# Nanobody side chains against Shewanella avidin

The target was an avidin/streptavidin from Shewanella denitrificans.

Target sequence: MAMAQELTAMSAWVNQDGSTLYINSINAQGELTGSYINRAAGFACQNSPYPVNGWVFGTAISFSTKWLNSVESCNSITSWSGFYINTGGQGKISTLWQLVVNGSSSPSQILKGQDVFSQTSA

Starting nanobody, numbered sequentially along the chain: QVQLVETGGGLVQAGGSLRLSCVASGGTRINMLRGWFRQAPGKERDFVAGIDFIIGSTYYQDSVKGRFTISRDNAKNTVYLQMNSLKPEDTAVYYCKAILVEYDDWDKPELVWGRGTLVTVSS

Here is the predicted structure of the unmutated complex.
Amino acid sequence: MAMAQELTAMSAWVNQDGSTLYINSINAQGELTGSYINRAAGFACQNSPYPVNGWVFGTAISFSTKWLNSVESCNSITSWSGFYINTGGQGKISTLWQLVVNGSSSPSQILKGQDVFSQTSA
Amino acid sequence: QVQLVETGGGLVQAGGSLRLSCVASGGTRINMLRGWFRQAPGKERDFVAGIDFIIGSTYYQDSVKGRFTISRDNAKNTVYLQMNSLKPEDTAVYYCKAILVEYDDWDKPELVWGRGTLVTVSS
């Protein structure tokens, strides 16, 4: 029996707010591509997909999105940094994130928080 | 419940071509992702190619870039894998995978695998 020790292509991850990370591919160099659908209350750019790019190195993961797609722009970038772990047979990605609005001029203007993503199993 | 059925596998000589089809049936869920994995004897199942139905992007494993093309026909709920310039190392069982969601429940993706279709490339 092999546990999923690593993040995989074509996987889906749902966080505590109902937002979804879709990992489309991870190449041999650890480059991650995918998409993200935001459903967090109090943030715009909801219910449509935004491209995600990032990296995987073992259990470490980072990914970012520019909040611009064909539907709308929220003039900002969010980056997530975190790690993959299996807890009781459930894959999870625990992250800290930062959101920076275009035009920020002080670190105190950087928004931050935590997102925990749970893997959807087949 | 959604089911995926692969067809188009078979025996082909090196340098030849095959086209695989993956038909989804039995549900009303929205396709988010559809793609192909392959498993050679004694090896793990490896990603081959995928298509994002919402953004429209396609993704390929490096070893198949330029030789394989993934495409879709939404009317038939079908995804194709056109495999050109086949090599003996492409021999494997090819599996279709889908990630699907309900219309109103984007936070409840469902992952589905097909039964697989065998591709054998002889030298």

All structures and binding outcomes here were computed predictions, and none was measured in an experiment.

## G35S and I99L

The first variant paired G35S in CDR1 with I99L in CDR3, and it seemed, in the prediction, to bind far less strongly than the parent sequence. The binder's G35 had only grazed target M10, while I99 lay against target M10, S11, A12 and Y22. The variant had no reliable pose, so we had no new contacts to read. Added bulk at 35 or altered branching at 99 might have disturbed the fit, but we could not tell which. Neither change was kept.

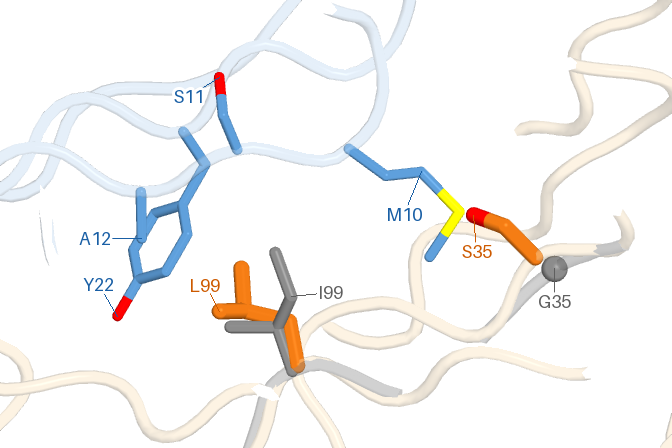
G35S and I99L laid onto the earlier pose near target M10, S11, A12 and Y22, with old side chains gray, new ones orange and target residues blue. These views use one predicted model apiece and draw its polar contacts as dashes; the text goes by what most predictions agree on, which may be fewer bonds.

## L111V

For predicted binding, L111V in CDR3 was beneficial. The leucine had rested on T120 and A122 in the target's C-terminal tail, and the shorter valine retained only A122. Elsewhere, binder L33 left target N24 and binder I99 left target M10. A compact side chain may have sat more easily against the tail, though the contacts did not explain the gain. This variant became the parent sequence.

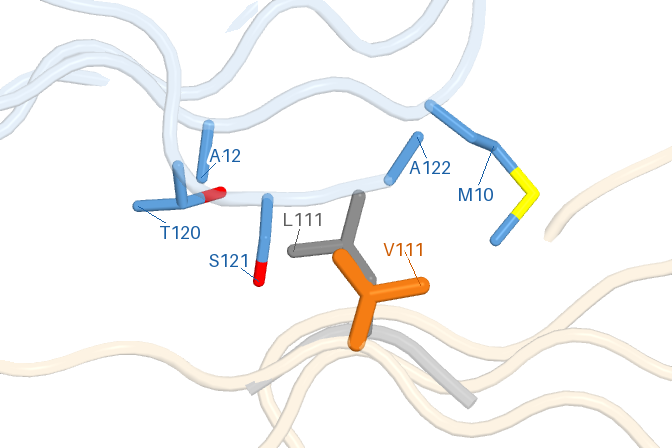
L111V with target M10, A12, T120, S121 and A122.

## W106P and D107S

With W106P and D107S, both in CDR3, the binder's modelled hold on the target tightened. The tryptophan had leaned on target I37, whereas the proline made a backbone hydrogen bond to target R39. Next door, the aspartate had touched target G18, and the serine lay against R39.

Proline restricts a backbone, so it may have steadied the loop in a shape that met the arginine. The two changes arrived together, however, and we could not divide the credit. Both were carried forward.

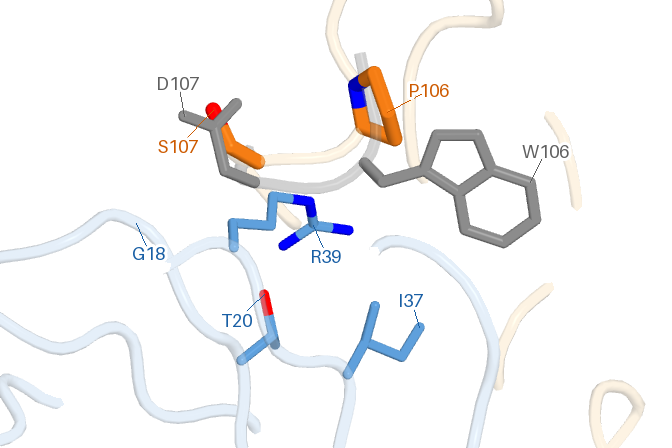
W106P and D107S beside target G18, T20, I37 and R39.

## L33K

We could think of L33K, in CDR1, as a large downgrade to predicted binding. Like the leucine, the lysine lay on target M10 and Y22, and it added hydrogen bonds to target N24 and S35. But binder D52 lost its own hydrogen bond to N24, and binder I54 came off Y22. Those new bonds probably did not repay the cost of placing a charge between hydrophobic side chains and unsettling CDR2. The leucine stayed.

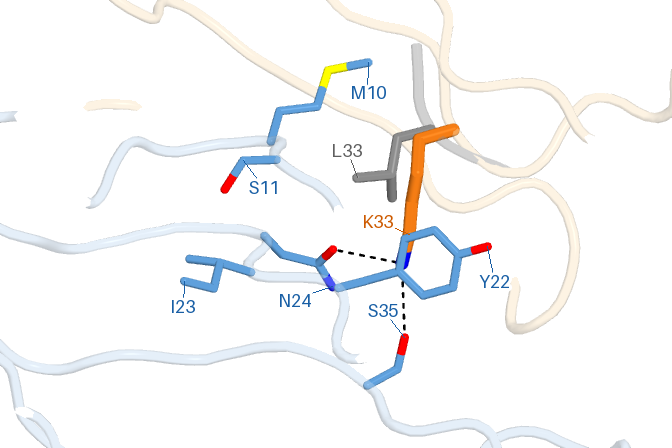
L33K among target M10, S11, Y22, I23, N24 and S35.

## S107G

For S107G, the model expected binding to hold about level. The serine had rested on target R39, while the glycine only skimmed target V14, G18, T20 and R39. That suggested the serine side chain contributed little at this point in CDR3. The parent sequence kept it.

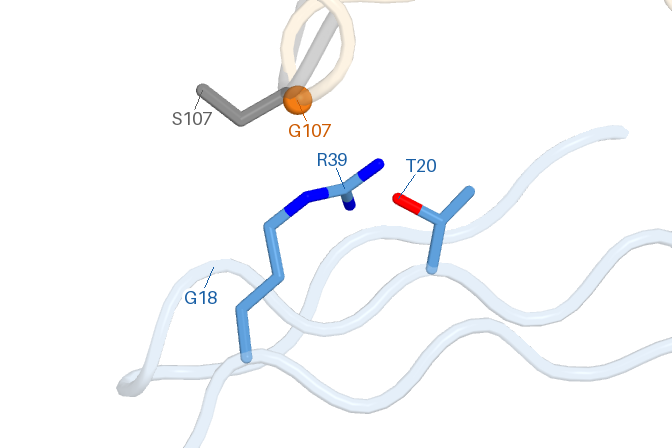
S107G near target G18, T20 and R39.

## L33G

Once L33G was made, the binder was predicted to grip far more loosely than the parent sequence. Glycine scarcely reached target M10 and Y22, the pair that leucine had covered. Binder P109 also moved from target Y22 to T20, and although binder I99 regained M10, that did not rescue the variant. Removing the side chain likely left a hydrophobic space unfilled, and the change was dropped.

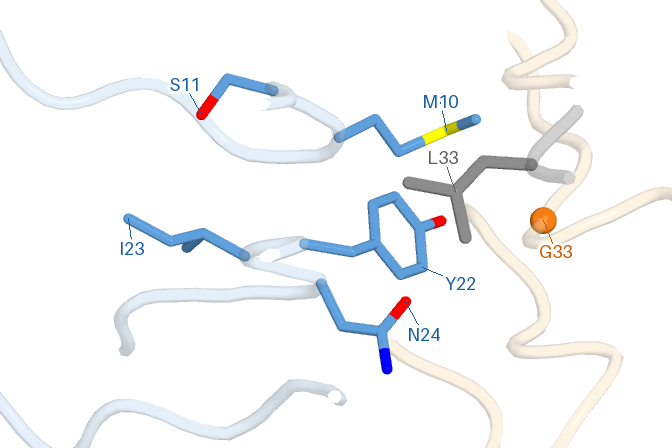
L33G with target M10, S11, Y22, I23 and N24.

## M32S and S107G

The variant combining M32S in CDR1 with S107G appeared, as computed, to bind less strongly than the parent sequence. Methionine had lain against target Y22, which serine hardly reached, and G107 again made only glancing contact around target R39. Binder I54 lost Y22 too, and P106 lost its backbone bond to R39.

Because S107G alone had been neutral on this same parent sequence, suspicion fell on M32S, alone or in combination. Position 32 apparently needed enough bulk to cover the tyrosine. The pair was set aside.

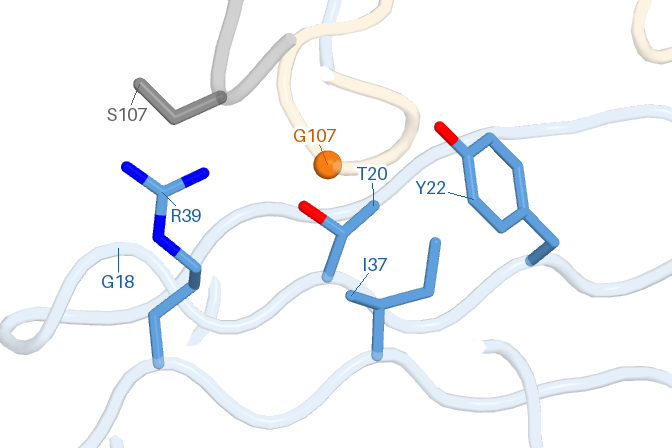
S107G with target G18, T20, Y22, I37 and R39.

## G35F

For modelled binding, G35F was severely detrimental. The binder's glycine had sat just within reach of target M10, but the phenylalanine met target N47 in a different pose altogether. There was probably no room for a ring in the original arrangement. The earlier variant containing G35S was consistent with a cramped site, although it had carried a second change. Glycine remained.

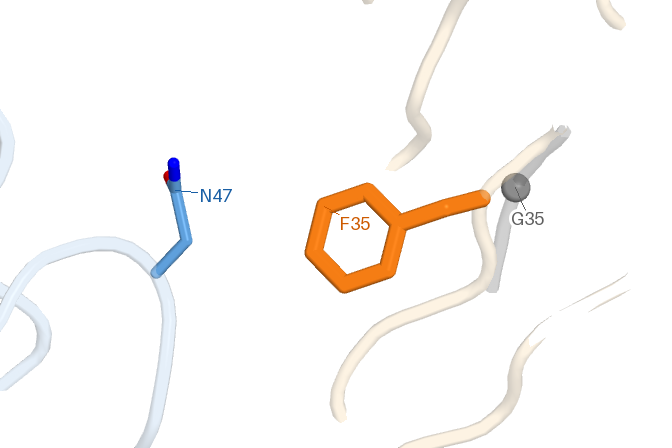
G35F beside target N47, with the old binder laid onto the new pose.

## I55Q

With I55Q in CDR2, the predicted hold on the target grew firmer. In the parent sequence, the isoleucine did little more than brush target G34. Glutamine formed a hydrogen bond to target S35, and binder I54 settled against that same serine, although binder P109 gave up its packing against target T120.

An amide can pair with a hydroxyl as a hydrocarbon cannot, so the change plausibly gave an underused position a suitable partner. Q55 joined the parent sequence.

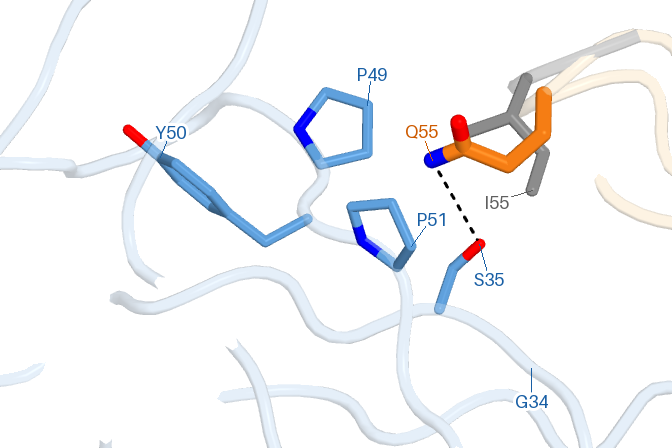
I55Q near target G34, S35, P49, Y50 and P51.

## L33I and V101H

Taken together, L33I and the CDR3 change V101H amounted to a downgrade in predicted binding. Isoleucine kept target M10 but exchanged Y22 for N24. At 101, valine had grazed target Y22, and histidine merely grazed Y22 and I37. Binder I54 lost target Y22 and S35, and the bond from Q55 to S35 disappeared.

Moving the branch at 33 may have spoiled the fit against the tyrosine, but the histidine could also have been responsible. Neither was retained.

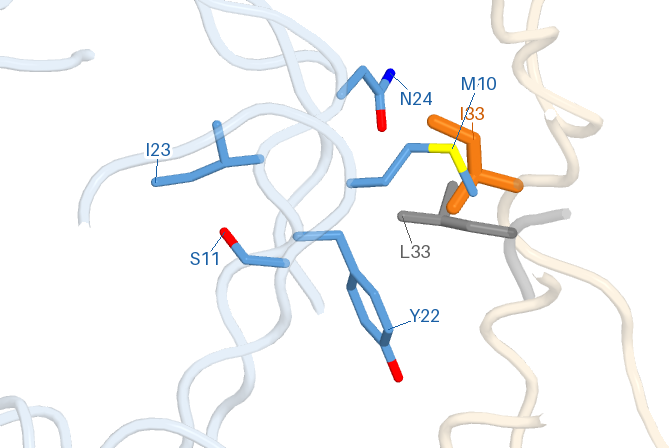
L33I among target M10, S11, Y22, I23 and N24.

## I99Y

For I99Y, the model expected binding to fall sharply. The tyrosine preserved isoleucine's contacts with target S11, A12 and Y22, reached M10, and hydrogen bonded to the M10 backbone. Binder Q55 also picked up target G34 and P51. These contacts did not account for the fall, although a large polar ring might have crowded a site suited to a compact hydrophobic group. I99 stayed.

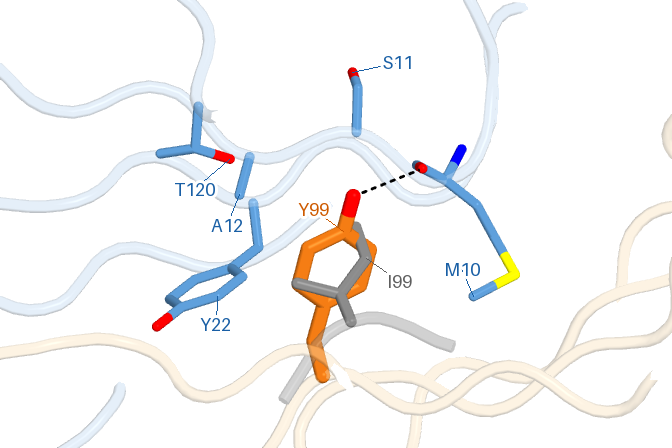
I99Y with target M10, S11, A12, Y22 and T120.

## L33Y and P109S

Once L33Y and P109S were in place, the computed grip was much looser than that of the parent sequence. Y33 extended beyond target M10 and Y22 to I23 and N24, making hydrogen bonds to the Y22 backbone and to S35. In CDR3, P109 had lain on target A12, V14 and Y22, with a backbone bond to T120, and serine replaced all that with a hydrogen bond to Y22.

The pose shifted, and binder I54 left target Y22 and S35. Crowding at 33, loss of the proline's nonpolar ring, or both could have been the cause. We kept the parent sequence.

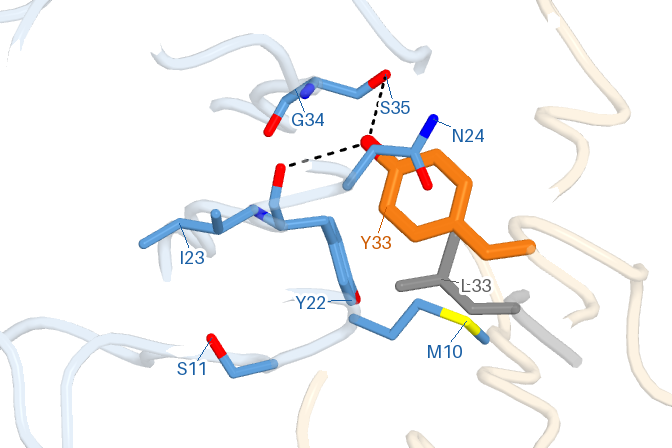
L33Y beside target M10, S11, Y22, I23, N24, G34 and S35.

## M32Y

The M32Y variant seemed, by prediction, to bind about as strongly as the parent sequence. Tyrosine covered target Y22 as methionine had and added a hydrogen bond to target S35. Meanwhile, binder L33 moved from Y22 to N24, and binder D52 lost N24. Gains and losses may have cancelled. Read alongside M32S, this suggested that size mattered more than exact identity at 32. Methionine was retained.

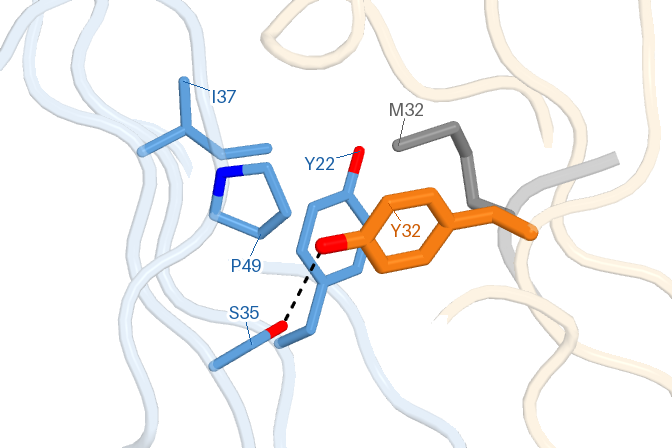
M32Y near target Y22, S35, I37 and P49.

## Y59H and V101W

For predicted binding, Y59H in CDR2 together with V101W was strongly detrimental. Tyrosine had rested on target N24 and S25, and histidine hydrogen bonded to both and to T33. Tryptophan reached target I37 and P49, where valine had only brushed Y22. Yet binder L33 and I54 both came off Y22, and D52 lost its bond to N24. The new contacts may have come at the expense of more useful ones, though neither change could be blamed alone. Both were discarded.

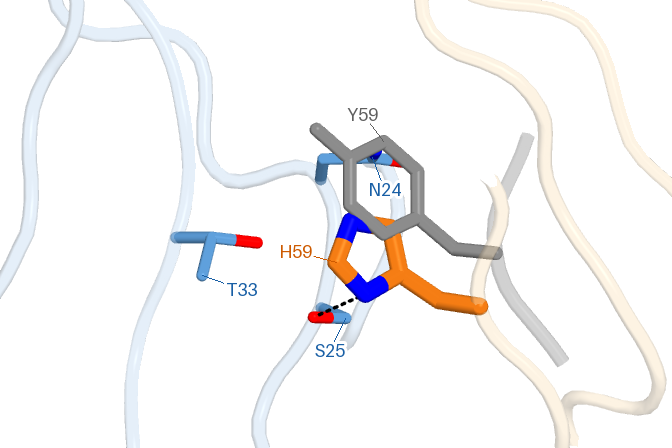
Y59H with target N24, S25 and T33.

## I99V and V101D

With I99V and V101D, the modelled hold loosened greatly. V99 touched target M10 and Y22 but gave up S11 and A12, while D101 gained a hydrogen bond to Y22. Binder I54 lost target Y22 and S35, and Q55 lost its bond to S35. A shorter side chain at 99 or a charge beside the hydrophobic patch might each have hurt. The parent sequence stood.

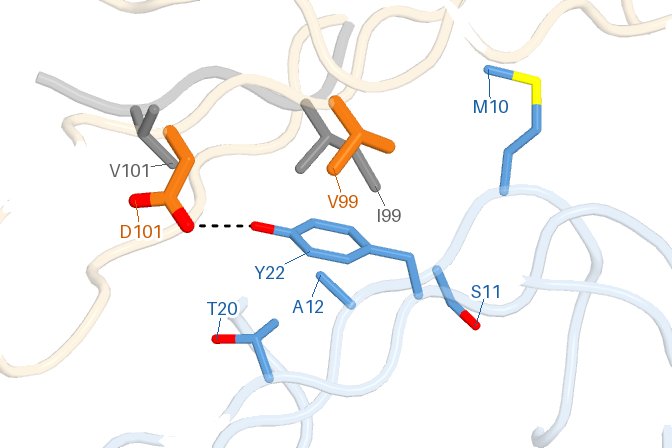
I99V and V101D among target M10, S11, A12, T20 and Y22.

## What the predictions favored

The best design overall carried L111V, W106P, D107S and I55Q. It was predicted to bind far better than the starting nanobody, with a confidently modelled interface.

Final sequence: QVQLVETGGGLVQAGGSLRLSCVASGGTRINMLRGWFRQAPGKERDFVAGIDFIQGSTYYQDSVKGRFTISRDNAKNTVYLQMNSLKPEDTAVYYCKAILVEYDDPSKPEVVWGRGTLVTVSS

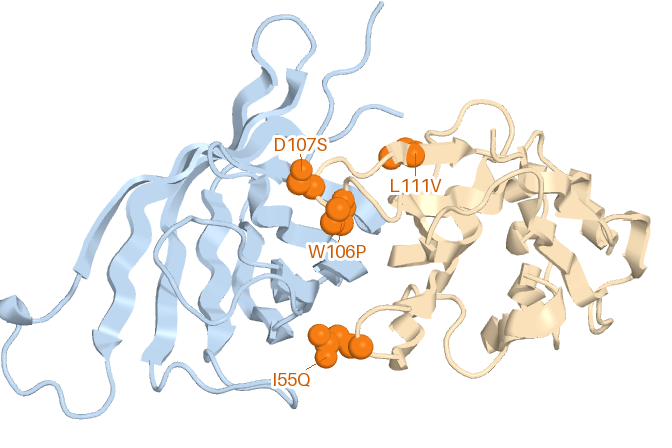
The whole final complex, with the target pale blue, the binder pale orange and side chains that differ from the start as orange spheres.

The predictions favored hydrophobic cover over target M10 and Y22: leucine at binder 33, isoleucine at 99, and a sizeable side chain such as methionine or tyrosine at 32. Binder I54 and P109 also lay on Y22, while K97 and the framework residues F37 and F47 met M10.

Around that patch, they favored neutral polar glutamine at 55 facing target S35, with binder D52 and Y59 left in place at target N24. In CDR3, they preferred proline at 106 paired with a small residue at 107 near target R39, and valine at 111 against the target's tail.

They disfavored charge or an empty space at binder 33, bulk at 35 and tyrosine at 99. Replacements at 101 appeared only in weaker pairs, so their own effect remained uncertain. Above all, extra hydrogen bonds were no assurance of better predicted binding, especially when the existing packing on target Y22 was disturbed.